Shaping a nanobody against a DUF1292 domain-containing protein

The starting design is a 116-residue nanobody that rests its CDR2 and CDR3 loops on a largely hydrophobic stretch of strands in its target, a DUF1292 domain-containing protein from Halothiobacillus. All structures and binding changes here are computational predictions rather than observations.

Starting nanobody: QLQLVESGGGLVQAGGSMRLSCAASGSILNAAFGWHRQAPGKQRELVAAILGGFIFYDDSVKGRFTISRDNTKNTVYLQMNSLKVEDTAVYYCARYGLIANDPNYWGQGTQVTVSS

Target: MTMASKILSIMPADDWYALISDEDEGIGYEPLTCFALVQTEEEGVLSTEVRPMVWADTAVMFADEIEGFMDLERIEEIGDDDDFDLDEEEQ

This is the structural model for those sequences.
Amino acid sequence: MTMASKILSIMPADDWYALISDEDEGIGYEPLTCFALVQTEEEGVLSTEVRPMVWADTAVMFADEIEGFMDLERIEEIGDDDDFDLDEEEQ
Amino acid sequence: QLQLVESGGGLVQAGGSMRLSCAASGSILNAAFGWHRQAPGKQRELVAAILGGFIFYDDSVKGRFTISRDNTKNTVYLQMNSLKVEDTAVYYCARYGLIANDPNYWGQGTQVTVSS
Repeated sequence: MTMASKILSIMPADDWYALISDEDEGIGYEPLTCFALVQTEEEGVLSTEVRPMVWADTAVMFADEIEGFMDLERIEEIGDDDDFDLDEEEQ
Repeated sequence: QLQLVESGGGLVQAGGSMRLSCAASGSILNAAFGWHRQAPGKQRELVAAILGGFIFYDDSVKGRFTISRDNTKNTVYLQMNSLKVEDTAVYYCARYGLIANDPNYWGQGTQVTVSS
């Protein structure tokens, strides 16, 4: 299987968490480092997706590849402030 | 169920401009969107993406195309300037899923035809 992936861009993931189950401790909440725009080429076929990333041990990893990964959650206790998106578009 | 409806396509002369719109049926806050295009006989290719406040452009459109969004209208835009015949394609809006088993959502597409 020949597959190549690269990160084209990242997006901030403030207030987003990966829910990761542990055998002894139940469900842990790991803050995302970012979302990544990922392009994958497999046998000349391109696909594009957005994937969550976390800091794990000594590296940034895709959260949905971590053993025990269950889901993403946005914890909105202060999330209303994050609704303002100062999107200063460059044209 | 999220719906994406593209509009604004049509026939334009080379060197002209066109603005595409992608109206979403729900909030686009904190969501990731992209414009892709597919020319006849070719696979669909990424043109531009907007991820929060961060923007990506394919090299073939940098300086000519601008992606933007209006969160109050739940709409994503693609402003296309200095159009070339090579830009002729069906343009699709996509909302990207955030994990591997959440699929991308696609609109029906809008045709852009650039005549010389």

Numbering runs sequentially along each chain, without an antibody scheme, and residues are the binder's unless assigned to the target. In CDR2, L51, F54 and F56 cover target L8, M11, P12 and L37. In CDR3, Y96 lies against target L37, T48 and V50, L98 against target W16, F35 and V50, and I99 against target P52, F69 and L72. Q43, A100 and N104 add hydrogen bonds. Each candidate is made from the best design so far, the incumbent.

What happens when Y96W and G97M enlarge two neighbors in CDR3? The predicted effect is strongly negative. Y96 sat on target L37, T48 and V50, with G97 just grazing that valine. The candidate cannot be placed reliably on the target, so crowding by the larger side chains is only a plausible guess.

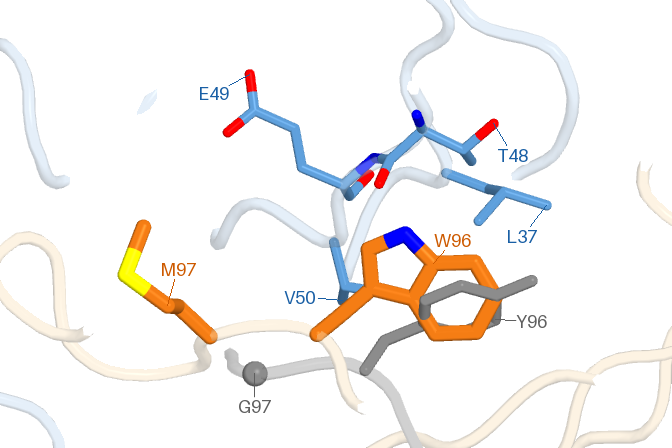
Y96W and G97M beside target L37, T48, E49 and V50, with old side chains gray, new ones orange and target residues blue. Here and below, any dashes link polar atoms that lie close in one sampled model; the text goes by what most predictions agree on, which may be fewer bonds.

How do L29N in CDR1 and A49H in CDR2 fare? They are predicted to destabilize the complex severely. L29 had no lasting contact, while A49 lightly touched target L37. No dependable binding arrangement emerges. A larger, polar histidine may fit poorly beside that leucine, though its effect is not isolated.

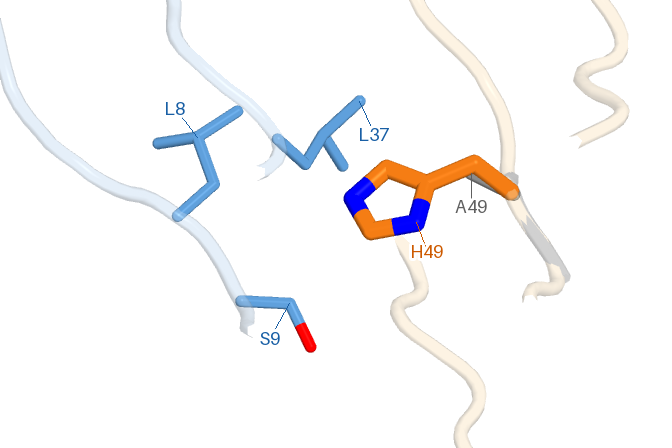
A49H laid onto the earlier design's pose, near target L8, S9 and L37.

What about L29Y and A32D in CDR1, with Y96T in CDR3? Again the predicted effect is strongly negative, and the nanobody's placement is uncertain. A32 lay at the edge of target V50, where a charge could be costly to bury, and threonine offers much less surface than Y96 spread over that same patch.

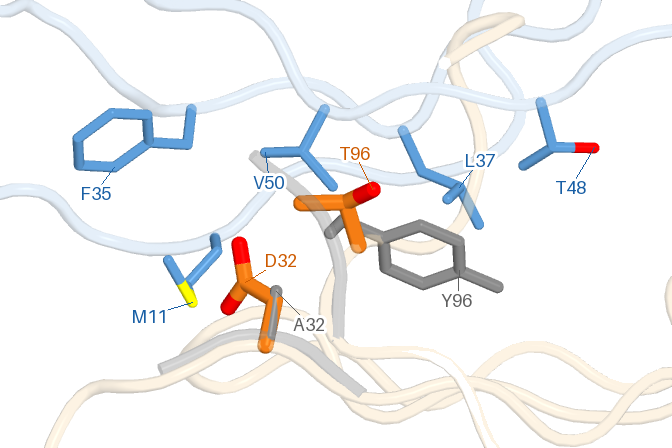
Y96T and A32D laid onto the earlier design's pose, with target M11, F35, L37, T48 and V50.

Where do L29K in CDR1 and Y57W in CDR2 lead? The predicted effect is neutral, so the starting design remains the incumbent. Neither position engages the target steadily before or after, which probably explains why a new charge and a larger ring are tolerated.

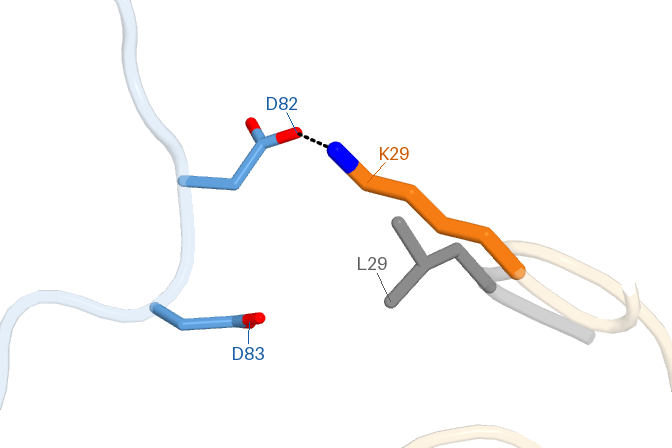
L29K shown with target D82 and D83.

What follows from Y96L and I99Y, both in CDR3? The pair is predicted to stabilize the complex, and both swaps are carried forward. Y99 keeps isoleucine's contacts with target P52, F69 and L72, reaches target D64 and hydrogen-bonds to target D71. A ring tipped with a hydroxyl seems suited to this hydrophobic patch with acidic borders. The smaller L96 retains only target V50. Elsewhere, H36 and N104 let go of target T48, while N30 settles against target W16. Neither swap can be credited alone.

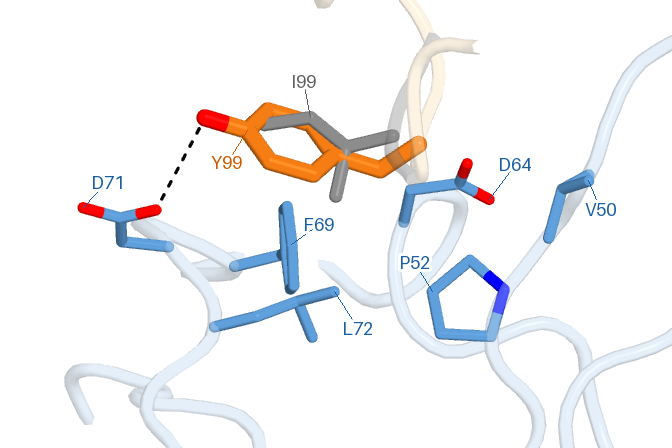
I99Y among target P52, D64, F69, D71 and L72.

How does CDR2 respond to F54G and F56R? A large destabilization of the complex is predicted. F54 covered target I10, M11 and P12, and F56 covered target L8 and L37. The candidate has no trustworthy docked structure, but removing one ring and replacing the other with a charged chain probably strips away useful hydrophobic packing.

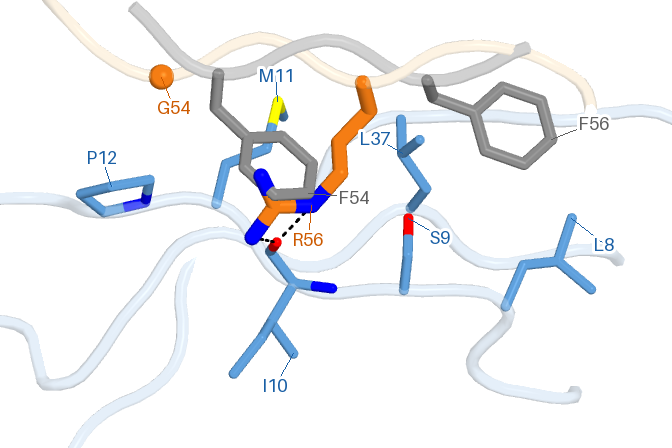
F54G and F56R with target L8, I10, M11, P12 and L37.

What comes of F54V in CDR2 together with Y99F in CDR3? The predicted effect is negative. V54 still meets target M11 and P12 but no longer reaches target I10. F99 preserves the ring's packing and makes a backbone hydrogen bond with target V50, but lacks the hydroxyl that bonded to target D71. Either loss could contribute.

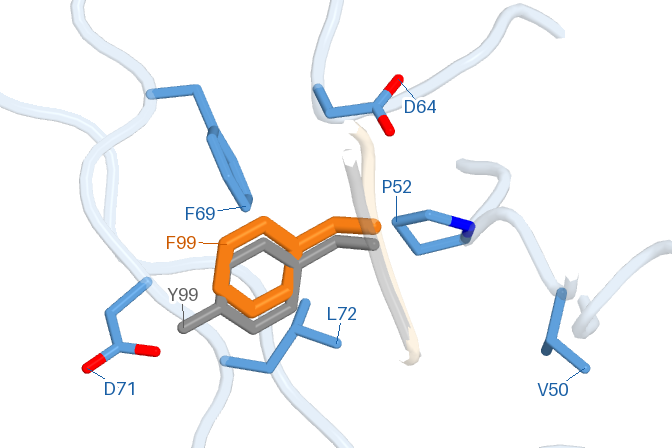
Y99F with target V50, P52, D64, F69, D71 and L72.

And if L29V in CDR1 accompanies Y99W in CDR3? Predicted stability is about unchanged, and the incumbent stays. Position 29 remains out of contact. W99 covers the same target residues as tyrosine and lacks the bond to target D71, while hydrogen bonds form from W99 and N104 to the backbone of target V50 and T48, respectively. This suggests that aromatic packing matters more here than the hydroxyl.

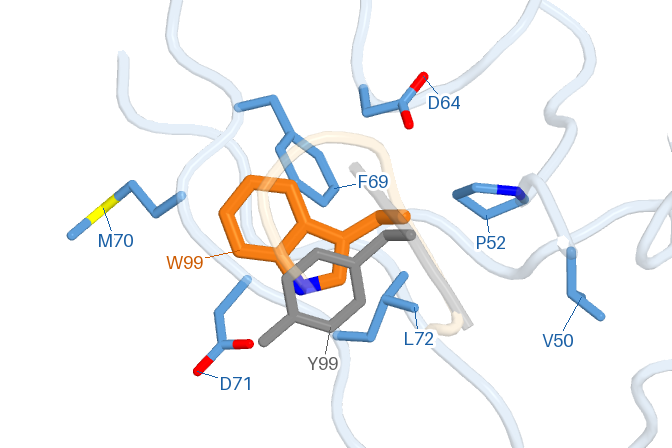
Y99W surrounded by target P52, D64, F69, D71 and L72.

What do A100K and N104Q do in CDR3? Their predicted effect is positive, and both join the incumbent. K100 keeps alanine's packing and backbone hydrogen bond with target D64. Q104, one methylene longer than asparagine, bonds to the backbone of target T48. G97 and Y99 also gain backbone bonds with target V50, although Y99 releases target D71. Better pairing along this target strand may explain the gain.

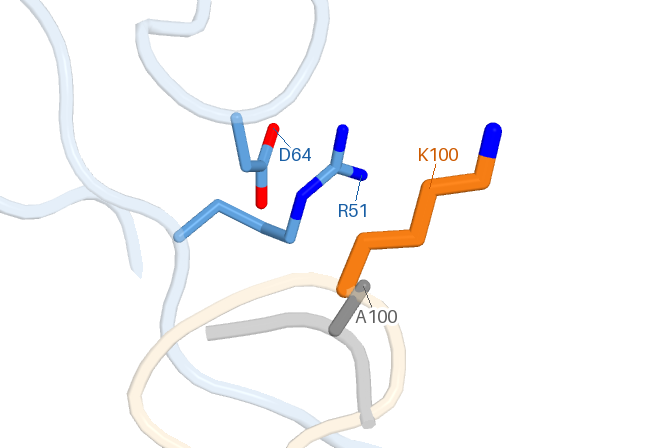
A100K beside target R51 and D64.

How does a candidate with G52D and I55A in CDR2 and D102A in CDR3 compare? It is predicted to stabilize the complex and becomes the incumbent with all three swaps. Where glycine made no lasting contact, D52 forms a salt bridge with target R74. A49 also closes onto target L37, and K100 onto target R51. Positions 55 and 102 stay off the interface, so the charge pair is the likeliest explanation, though indirect effects of the two alanines cannot be excluded.

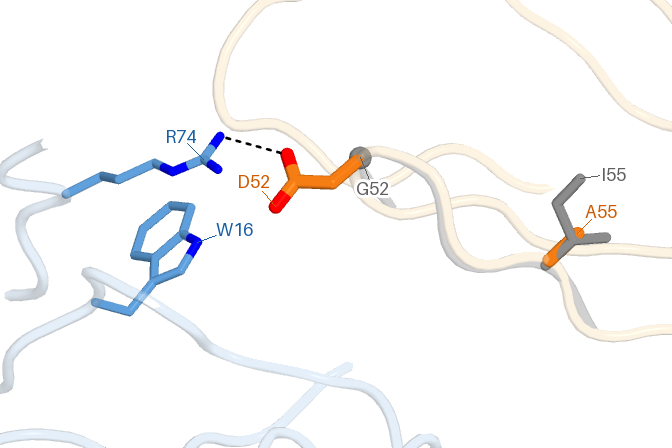
G52D and I55A with target W16 and R74.

What results from D52M in CDR2 plus G97Q and Q104H in CDR3? The combination is predicted to destabilize the complex. M52 rests against target R74 but cannot pair with its charge. Q97 and H104 both engage target E49, while the bonds from position 104 to target T48 and from Y99 to target V50 disappear. The new contacts apparently fail to repay those losses.

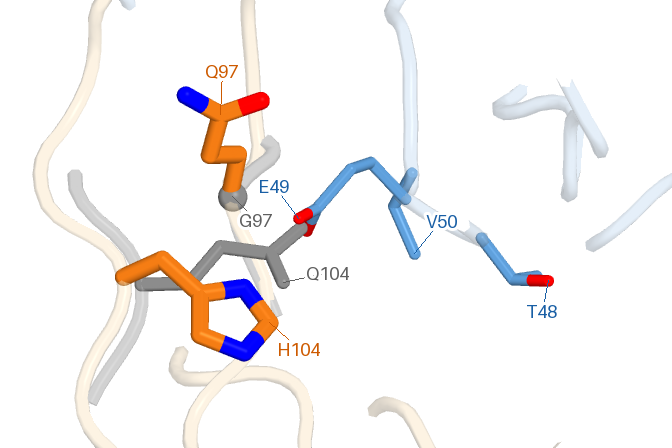
G97Q and Q104H along target T48, E49 and V50.

How do N30Q in CDR1 and G97I in CDR3 turn out? The predicted effect is strongly negative. In the incumbent, N30 touches target W16 and hydrogen-bonds to target R74; the longer Q30 keeps only the tryptophan. I97 retains its backbone bond with target V50, but Y99 loses its own, hinting that a branched residue in place of glycine distorts the loop.

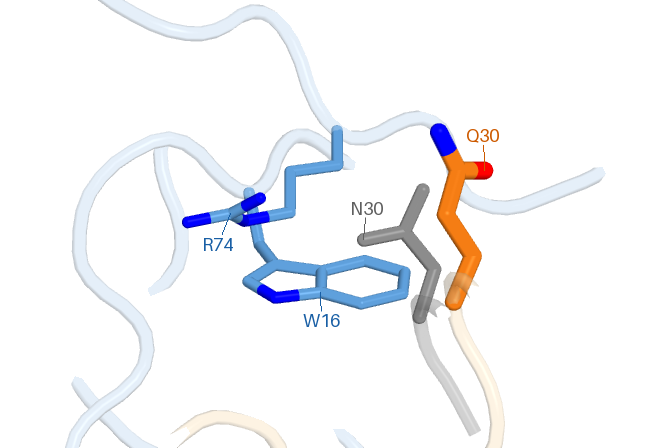
N30Q next to target W16 and R74.

What if N30Y in CDR1 is combined with D52L and F54Y in CDR2? This is predicted to destabilize the complex greatly. Y30 preserves the contacts with target W16 and R74, and Y54 those with target M11 and P12. L52, however, gives up the salt bridge to target R74 and finds no other partner. That is the clearest loss, though the tyrosines may carry costs of their own.

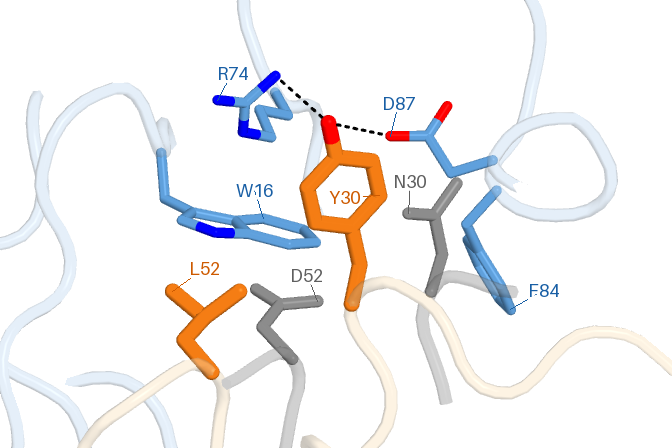
N30Y and D52L with target W16, R74, F84 and D87.

How does CDR3 take G97I paired with K100L? The predicted effect is large and negative. K100 lay against target R51 and D64, whereas L100 only brushes the aspartate and loses the backbone bond to it. L98 slips off target W16, and Y99 loses its bond with target V50. That last change accompanies both G97I candidates, again suggesting a disturbed loop.

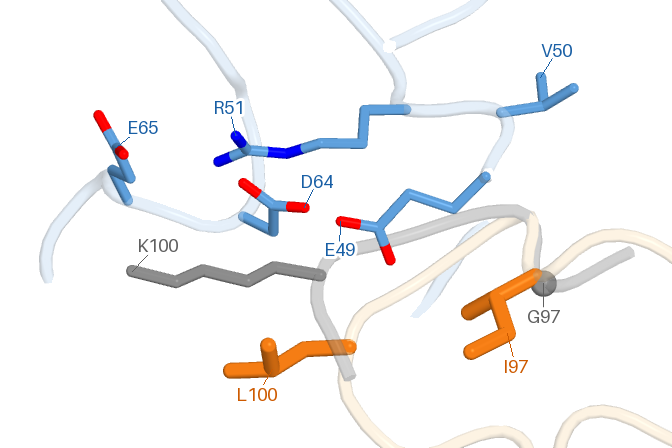
G97I and K100L near target E49, V50, R51 and D64.

What is the effect of A32L in CDR1 with L51F and D52G in CDR2? Together they are predicted to destabilize the complex sharply. G52 cannot form the salt bridge to target R74, and F51 trades target M11 for target W16. L32 gains contact with target V50 as L96 loses it, so the added bulk may displace existing packing instead of extending it.

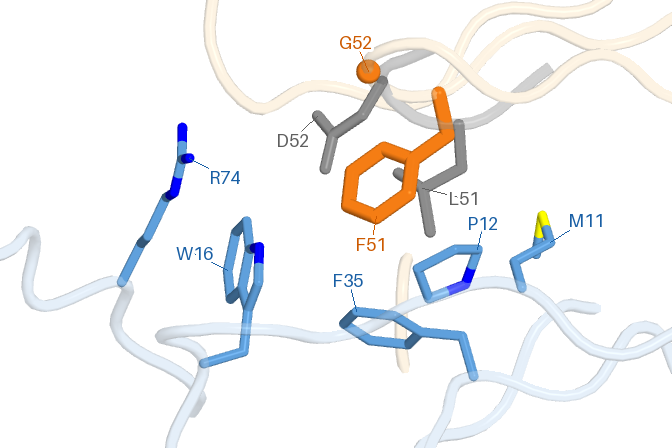
L51F and D52G with target M11, W16, F35 and R74.

What happens with L29I in CDR1 and K100L and N101G in CDR3? The predicted effect is roughly neutral, and the incumbent is retained. I29 stays clear of the target, and G101 drops a backbone hydrogen bond to target E49. This time L100 keeps lysine's contacts with target R51 and D64, without putting a positive charge beside the arginine. Leucine can thus be tolerated here, which points toward G97I as the problem in the earlier pairing.

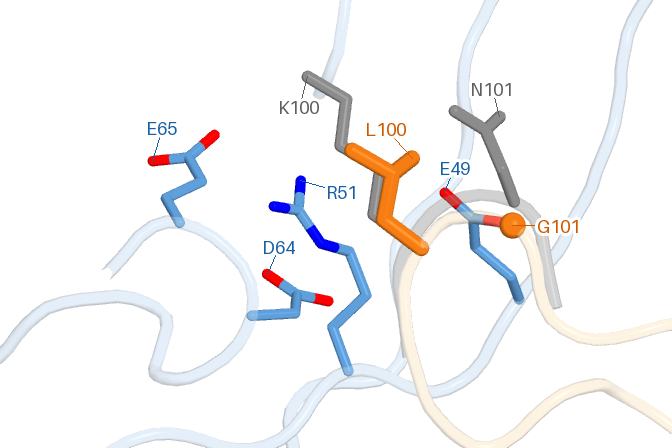
K100L and N101G beside target E49, R51, D64 and E65.

Where do A32Y in CDR1 and Y99A in CDR3 leave the complex? It is predicted to be heavily destabilized. A99 still touches target F69 but loses target P52, D64 and L72, and G97 loses its backbone bond with target V50. Y32 adds packing on target M11 and V50, which seemingly cannot replace the missing ring and may itself disturb the fit.

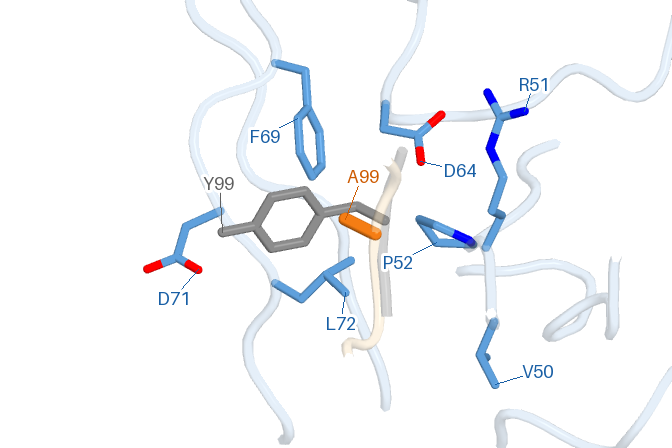
Y99A with target V50, P52, D64, F69 and L72.

How do I50P in CDR2 and L96D in CDR3 fare? Their predicted effect is strongly negative, with no reliable placement on the target. I50 only skimmed target M11, but proline could disrupt the backbone leading into L51 and D52. Aspartate would put a charge where L96 met hydrophobic target V50. Both explanations are inferences from the incumbent's structure.

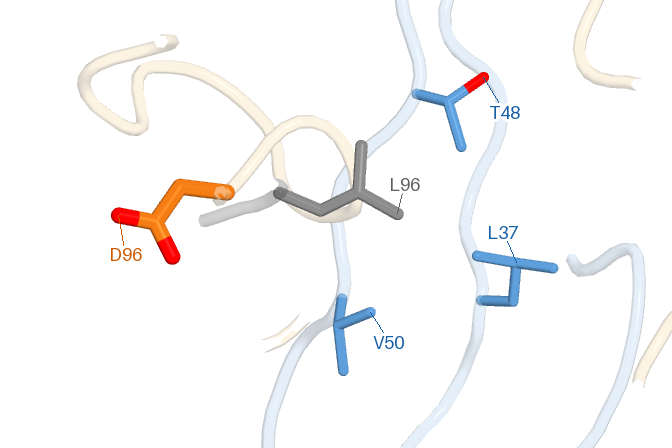
L96D laid onto the earlier design's pose, near target L37, T48 and V50.

The best design overall carries G52D, I55A, Y96L, I99Y, A100K, D102A and N104Q, and is predicted to form a far more stable complex than the starting nanobody.

Final nanobody: QLQLVESGGGLVQAGGSMRLSCAASGSILNAAFGWHRQAPGKQRELVAAILDGFAFYDDSVKGRFTISRDNTKNTVYLQMNSLKVEDTAVYYCARLGLYKNAPQYWGQGTQVTVSS

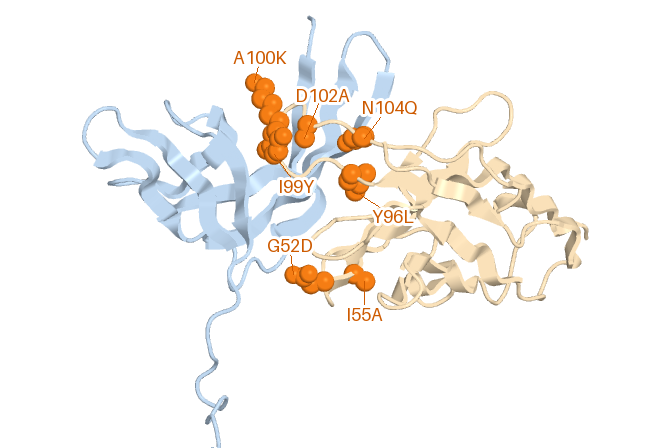
The whole final complex, with the target pale blue, the binder pale orange and side chains that differ from the start as orange spheres.

Against this target, the predictions favor hydrophobic packing bordered by well-placed polar contacts. In CDR2, that means leucine at 51 and aromatic rings at 54 and 56, covering target L8, M11, P12, F35 and L37. In CDR3, it means leucines at 96 and 98 around target V50, and a large aromatic at 99, tyrosine or tryptophan, against target P52, D64, F69 and L72. The favored polar arrangement has aspartate at 52 and asparagine at 30 facing target R74, with glycine at 97 and glutamine at 104 bonding to the target backbone at V50 and T48. Position 29 appears permissive, and position 100 can take lysine or leucine when its backbone bond to target D64 survives.

The predictions disfavor replacing G97 with a bulky residue, removing the acid at 52, stripping the rings from 54, 56 or 99, enlarging A32, and putting a small polar or acidic residue at 96. Because every candidate combines swaps, these preferences are best supported where they recur, as at positions 52 and 97.